# Mutational analysis of a minibinder against phosphohistidine phosphatase

The target was a phosphohistidine phosphatase from the Bacteroidota/Chlorobiota group.

Target sequence: MNTLYILRHADAEGRAQYDDDHDRSLTAEGERAARRLGRFLAATDQCPEQCITSTAVRARRTTDLVAEGGDWDLPLRSANALYKAQPADVLDEMQAVDPNVQAILLVGHEPAWSATVSSLLGSANVSLSPGTCVRVDTKKAWNDIRFGSGVLRWMVPPSLLREEGLTQAQHP

Starting binder sequence: SAEEIKRKFEQINQDYIEILQRKANGEDTARDIEENIKAIEDLMVMAKGHPSPENAEYLKLLRQFKGILEYVQ

Backbone model:
Amino acid sequence: MNTLYILRHADAEGRAQYDDDHDRSLTAEGERAARRLGRFLAATDQCPEQCITSTAVRARRTTDLVAEGGDWDLPLRSANALYKAQPADVLDEMQAVDPNVQAILLVGHEPAWSATVSSLLGSANVSLSPGTCVRVDTKKAWNDIRFGSGVLRWMVPPSLLREEGLTQAQHP
Amino acid sequence: SAEEIKRKFEQINQDYIEILQRKANGEDTARDIEENIKAIEDLMVMAKGHPSPENAEYLKLLRQFKGILEYVQ
Repeated sequence: MNTLYILRHADAEGRAQYDDDHDRSLTAEGERAARRLGRFLAATDQCPEQCITSTAVRARRTTDLVAEGGDWDLPLRSANALYKAQPADVLDEMQAVDPNVQAILLVGHEPAWSATVSSLLGSANVSLSPGTCVRVDTKKAWNDIRFGSGVLRWMVPPSLLREEGLTQAQHP
Repeated sequence: SAEEIKRKFEQINQDYIEILQRKANGEDTARDIEENIKAIEDLMVMAKGHPSPENAEYLKLLRQFKGILEYVQ
């Protein structure tokens, strides 16, 4: 069983504040939401083993803050192909994952992220708000993963995680 | 049976996703969460009574679903 945590980058500053879209950073609320997601994943025993992110500042920052919230030191790879990606580009990154890795966090952008989730589920019509994380499981090996091979486990937008949860980083 | 456990798991998974979405949209889901936790607990008892690799996988997922519901409740 392989697990995909598919994350649309958290809420970002408007385009007008930046000369280059690639450099747009997160809002303060976006930063808080990314940290809350990391705490949620840690508290519910859902730790990614590797992170793969778009090269955009907002995606890399979201990834760093999720790892901070989970108190994790995770291997991270940024891939320019995930900036302005098509779903096929996202699938290519999944297919390249080391077979010894069983859970990955993928961070990127609309519209590709919603389209990729929808395609992994076959013919779903999923729409991700900023900072929404989706868990999709598959029985396929990474190099054999394809559209239609995913099973939805949950979808968690930031509004579901408004309060700081209890930290469960150590077992009781 | 194995087919009955699979069918119940799939229903729990579907209901679970819908409950979380309704809660994220501001709906009152407290009773629905309690009912889903109860259904999860009942299926865990059934799956423990029929050990198999498939049912062990269901048990792991059911524990995670219950933990998420308790976290967001």

Every structure and every effect on binding described here was predicted by computation, not measured.

(1) F65R was predicted to destabilize the complex severely relative to the starting design, which remained the template. Phe65, on the binder's third helix, had rested against target Arg153, whereas the arginine lay against target Leu152 and hydrogen-bonded to its backbone. The binder shifted, gaining contacts with target Val126 and Met155, but its Asn13 lost the hydrogen bonds to Leu152 and Arg153. A positive charge was probably a poor substitute for an aromatic ring beside Arg153.

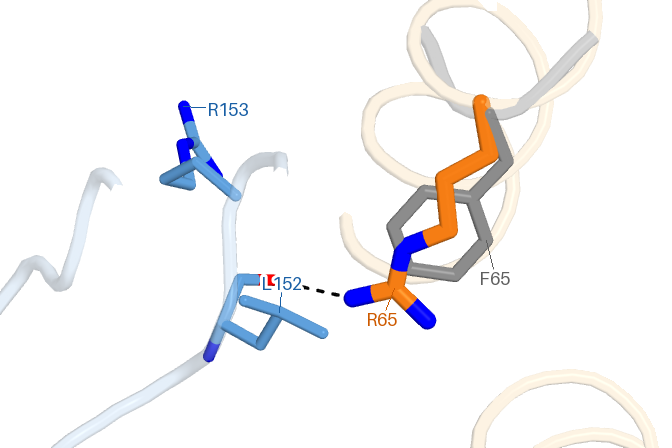
F65R near target Leu152 and Arg153, with the old binder laid onto the new pose, the old side chain gray, the new one orange and target residues blue. Here and below, any dashes link polar atoms that lie close in one sampled model; a bond that most other predictions lack is treated as absent in the text.

(2) The double mutant K23R+I68W was predicted to be strongly destabilizing and was discarded. Binder Lys23, on helix 1, had touched target Leu160, while Ile68, on helix 3, had sat against target Phe40, Thr44 and Trp154. The mutant could not be placed reliably. Tryptophan may have been too bulky for that hydrophobic site, although the two effects were not separated.

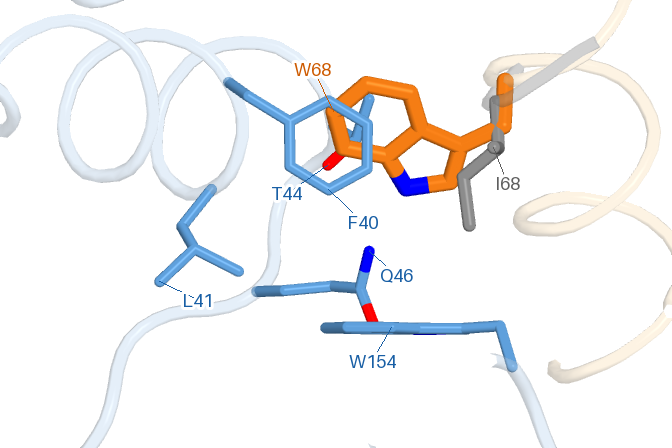
I68W, laid onto the earlier pose, near target Phe40, Thr44 and Trp154.

(3) With Y71L, the predicted stability of the complex fell sharply, and the template was kept. Tyr71, near the end of binder helix 3, had spanned target Phe40, Ala43, Thr44 and Leu161. The mutant's binding mode was uncertain, but leucine plausibly lacked the reach and flat face needed to cover this patch.

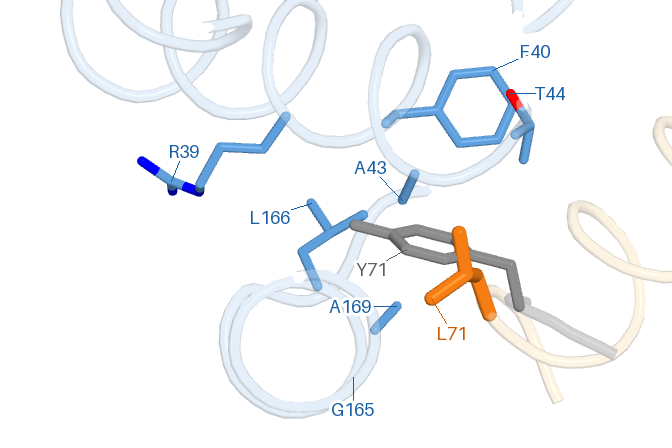
Y71L near target Phe40, Ala43 and Thr44.

(4) Y71I was also predicted to destabilize the complex greatly and was not retained. The isoleucine still met target Phe40 but no longer reached Ala43, Thr44 or Leu161. Together with the leucine result, this suggested that hydrophobicity alone was insufficient and that the size and shape of the tyrosine mattered.

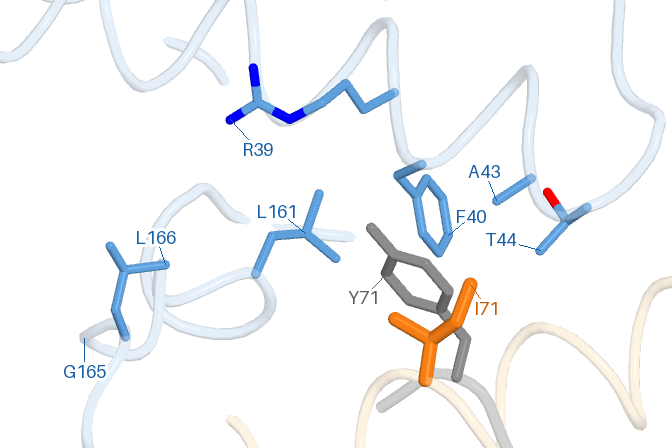
Y71I near target Phe40, Ala43, Thr44 and Leu161.

(5) A large destabilization was predicted for L20A, so the template stood. Leu20, on binder helix 1, had made a nonpolar contact with target Leu160. No dependable arrangement emerged for the mutant; a methyl group was presumably too short to maintain that packing.

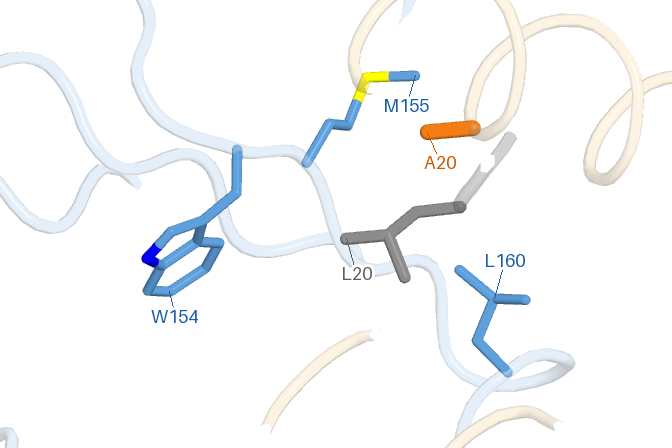
L20A near target Trp154, Met155 and Leu160.

(6) G67A was predicted to stabilize the complex, and this mutant became the template. Gly67, in binder helix 3, had only grazed target Thr44, whereas the alanine settled against it. The added methyl group probably filled a small gap, and alanine's greater helix propensity may also have helped.

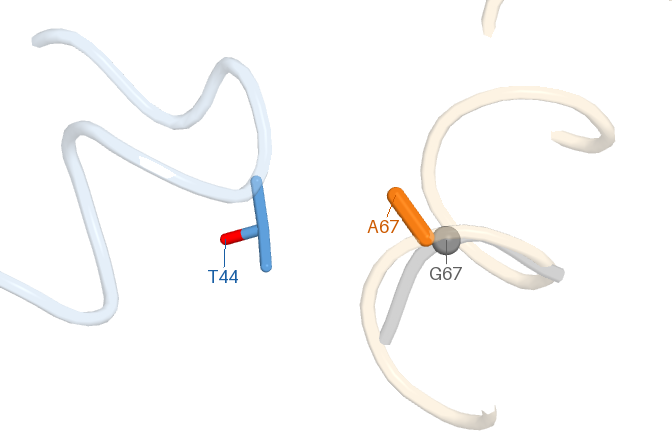
G67A beside target Thr44.

(7) Q64A+Y71R was predicted to destabilize the complex heavily and was rejected. In the template, Gln64 on binder helix 3 hydrogen-bonded to target Arg135 and the backbone of Asp45, while Tyr71 covered target Phe40, Ala43 and Thr44. The mutant's position was unresolved. Alanine could not supply those side-chain bonds, and arginine brought charge to a largely nonpolar patch, so either mutation could have been responsible.

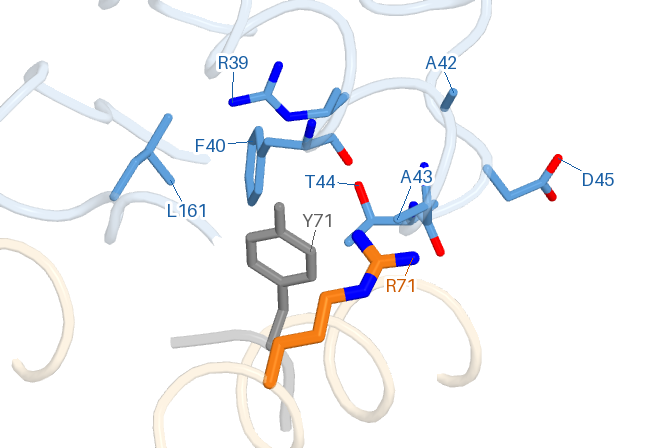
Y71R, laid onto the earlier pose, near target Phe40, Ala43 and Thr44.

(8) K23A left the predicted stability essentially unchanged and was not adopted. The binder's lysine had leaned on target Leu160, which the alanine scarcely reached. This contact therefore appeared dispensable, unlike that of binder Leu20 with the same target residue.

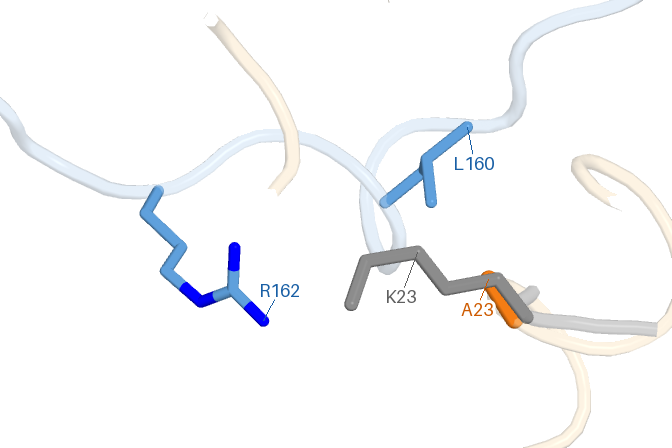
K23A near target Leu160 and Arg162.

(9) For A24M+Q64Y, the prediction was a much less stable complex, and the template was retained. Ala24, late in binder helix 1, had fitted against target Pro157 and Leu160, and Gln64 had bonded to target Asp45 and Arg135. The mutant could not be docked with confidence. Methionine may have crowded a close fit, or tyrosine may have failed to reproduce the amide's hydrogen bonds.

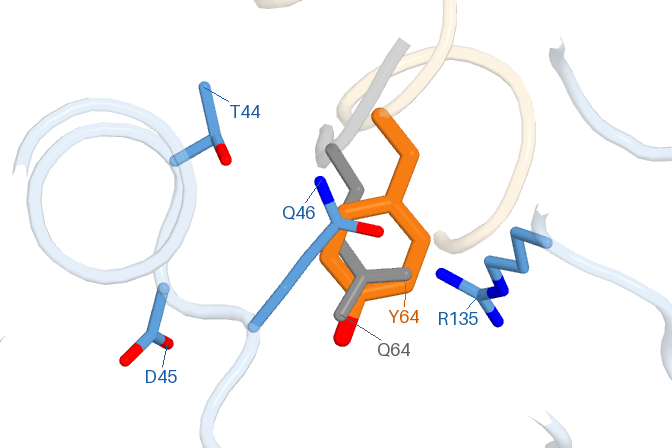
Q64Y near target Asp45 and Arg135.

(10) L61E+Q73H was predicted to destabilize the complex substantially and was set aside. Leu61, on binder helix 3, had lain against target Arg153. The glutamate formed a salt bridge with target Arg135 but also approached the negatively charged Asp137. The binder's terminal residue, previously without a lasting contact, made a backbone hydrogen bond to target Arg162, while Ala67 lost touch with target Thr44. Repulsion and lost packing may have outweighed the new bonds.

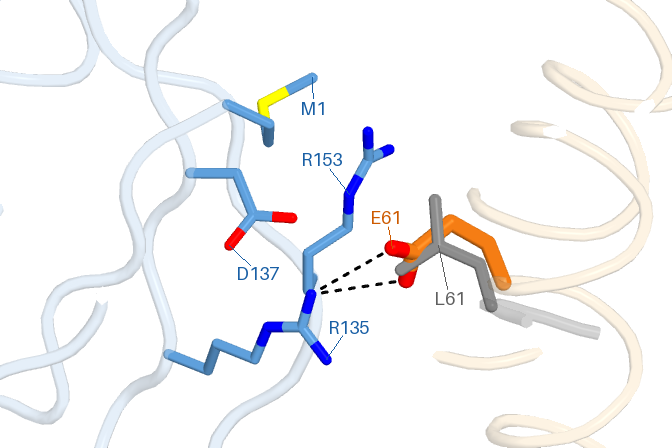
L61E near target Arg135, Asp137 and Arg153.

(11) E70K was predicted to be neutral, and the template was unchanged. Neither side chain at this position on binder helix 3 engaged the target consistently, which probably explains why a charge reversal was tolerated.

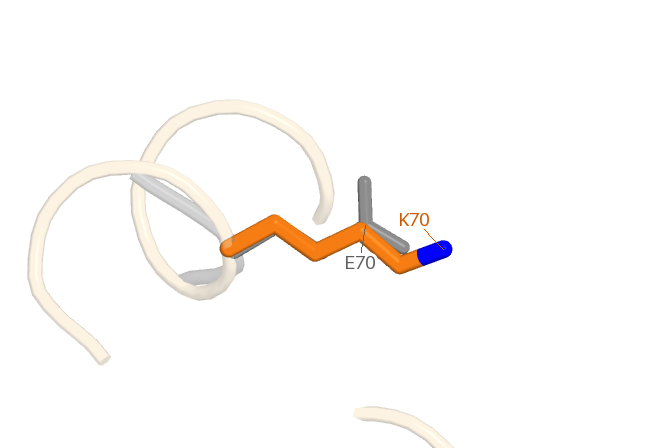
E70K, with no target residue close enough to be drawn.

(12) No appreciable change in stability was predicted for K48R, which was not carried forward. This mutation preserved the positive charge at a site on binder helix 2 that formed no persistent target contact before or after.

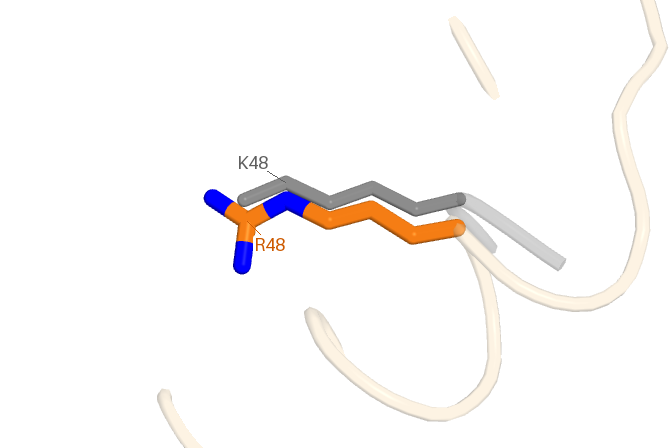
K48R, with no target residue within drawing range.

(13) The pair L61Y+R63Q was predicted to destabilize the complex markedly and was dropped. Binder Tyr61 kept the leucine's contact with target Arg153 and added hydrogen bonds to it and to Asp137; position 63, on the same helix, stayed out of contact. However, binder Gln64 lost its bond to target Asp45, Phe65 parted from Arg153, and Ala67 from Thr44. The larger ring may have disturbed the seating of helix 3, though a contribution from R63Q could not be excluded.

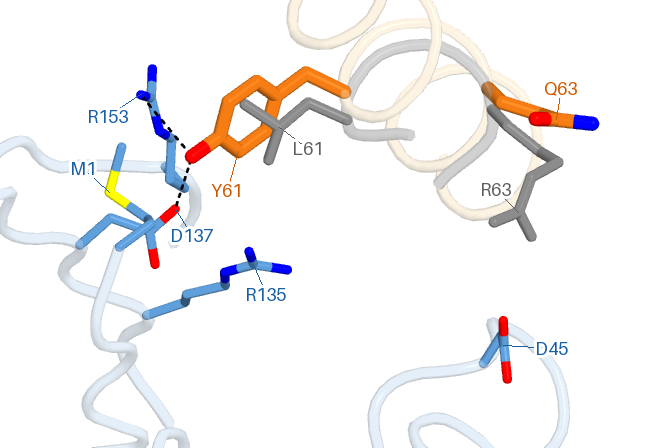
L61Y+R63Q, with target Asp45, Arg135, Asp137 and Arg153 nearby.

(14) D15N had little effect on predicted stability and was not kept. It removed a negative charge from binder helix 1, at a position where neither aspartate nor asparagine interacted steadily with the target.

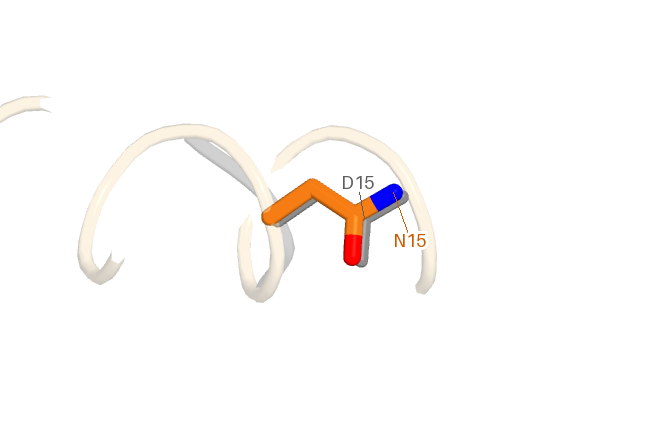
D15N, with no target residue near enough to be shown.

(15) Y16L+A56K was predicted to stabilize the complex greatly, and both mutations entered the template. Tyr16, on binder helix 1, had rested on target Trp154, whereas the leucine only brushed Trp154 and Arg153. Position 56, on helix 3, made no sustained contact as alanine or lysine. The gains appeared elsewhere: binder Phe9 and Asn13 closed against target Arg153, and Asn13 exchanged its hydrogen bond to the Leu152 backbone for one to the Arg153 backbone. A smaller residue at position 16 may have let helix 1 settle more favorably, but neither mutation was tested alone.

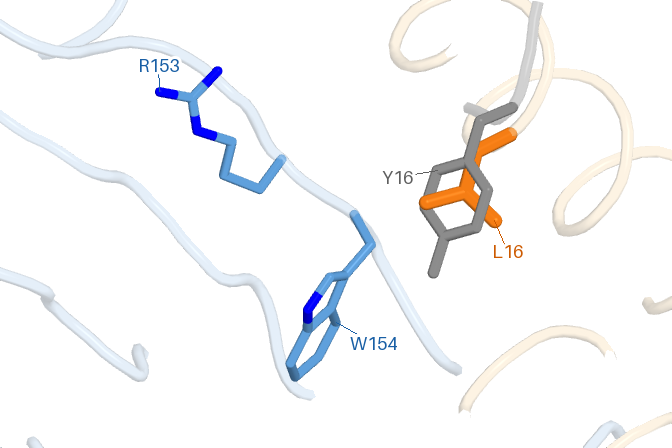
Y16L near target Arg153 and Trp154.

(16) L20Y+L61W was predicted to cause a major loss of stability and was rejected. The binder's Leu20 and Leu61 had contacted target Leu160 and Arg153, respectively, and the mutant had no well-defined placement. Either aromatic ring may have been too large or rigid for its site.

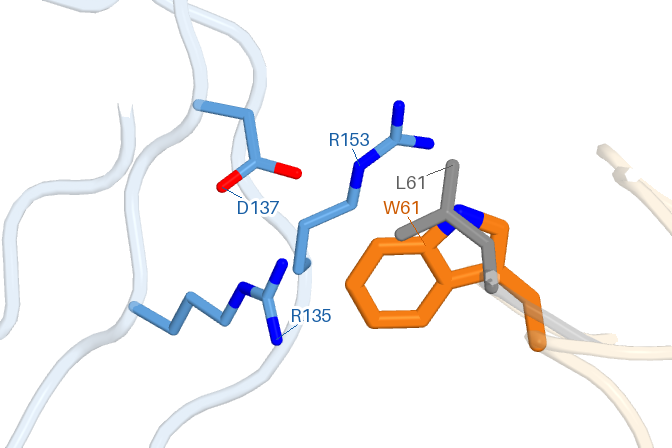
L61W near target Arg135, Asp137 and Arg153.

(17) The complex was predicted to be about equally stable with L20M, so the template kept its leucine. The binder's methionine preserved the contact with target Leu160 and also reached Trp154, without evident benefit. Alongside the alanine and tyrosine mutants, this pointed to a preference for a medium-sized, nonaromatic hydrophobic residue.

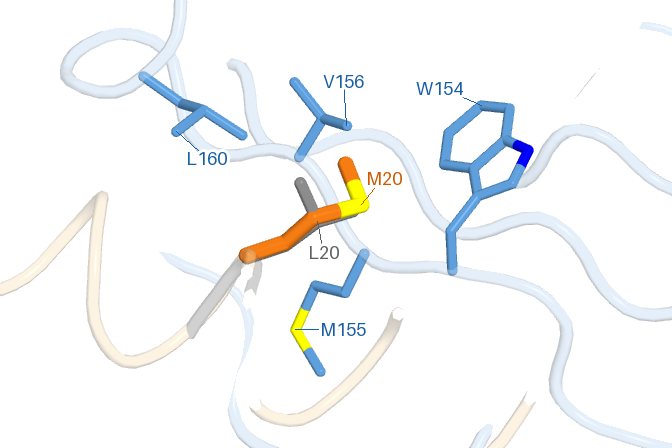
L20M near target Trp154 and Leu160.

(18) I17F+I68V was predicted neither to stabilize nor to destabilize the complex noticeably, and was not adopted. On binder helix 1, Ile17 had touched target Leu152 and Arg153; the phenylalanine kept Leu152 and traded Arg153 for Trp154 and Met155. Binder Gln21 also gained contact with Met155, including a hydrogen bond to its backbone. Val68 retained target Phe40 and Thr44 but lost Trp154. The gains and losses may have cancelled, or each mutation may have been neutral.

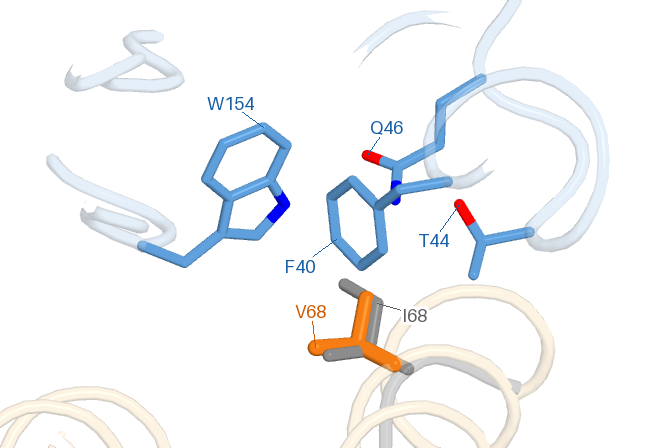
I68V near target Phe40, Thr44 and Trp154.

The best design was mutant 15, which carried Y16L+A56K+G67A. Its interface was modelled with confidence, and its complex was predicted to be far more stable than that of the starting design.

Final binder sequence: SAEEIKRKFEQINQDLIEILQRKANGEDTARDIEENIKAIEDLMVMAKGHPSPENKEYLKLLRQFKAILEYVQ

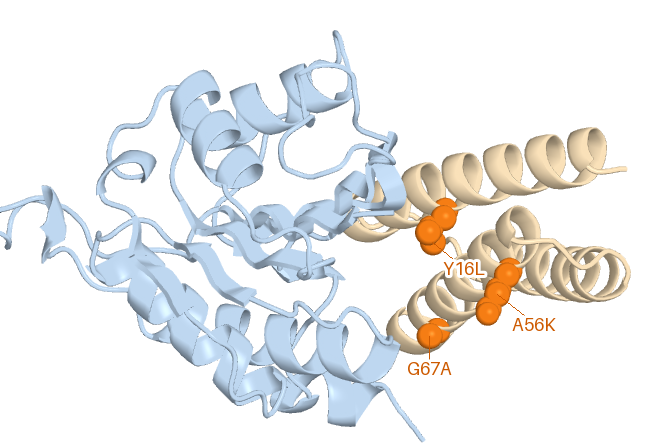
The final complex, with the target pale blue, the binder pale orange and the side chains changed by Y16L+A56K+G67A shown as orange spheres.

On this target, the predictions favored close, mostly nonpolar packing by binder helices 1 and 3. Against the target helix bearing Phe40, Ala43 and Thr44, they favored tyrosine at binder position 71, alanine at 67 and a branched aliphatic residue at 68. Target Leu160 was best met by leucine or methionine at 20, with a small residue probably suiting position 24 beside Pro157. Target Arg153 was surrounded by binder Phe9, Ile17, Leu61 and Phe65 and hydrogen-bonded by Asn13, while binder Gln64 supplied polar bonds to target Asp45 and Arg135. Leucine at 16 and lysine at 56 were favored as a pair, and positions 15, 23, 48 and 70 tolerated the single mutations tried.

The predictions argued against smaller aliphatic residues at 71, alanine at 20 and arginine at 65. Less certainly, because the evidence came from double mutants, they disfavored replacing Gln64, placing an acid at 61 near target Asp137, and adding much bulk at 20, 24, 61 or 68. New hydrogen bonds and salt bridges brought no predicted advantage in mutants that gave up the packing of helix 3.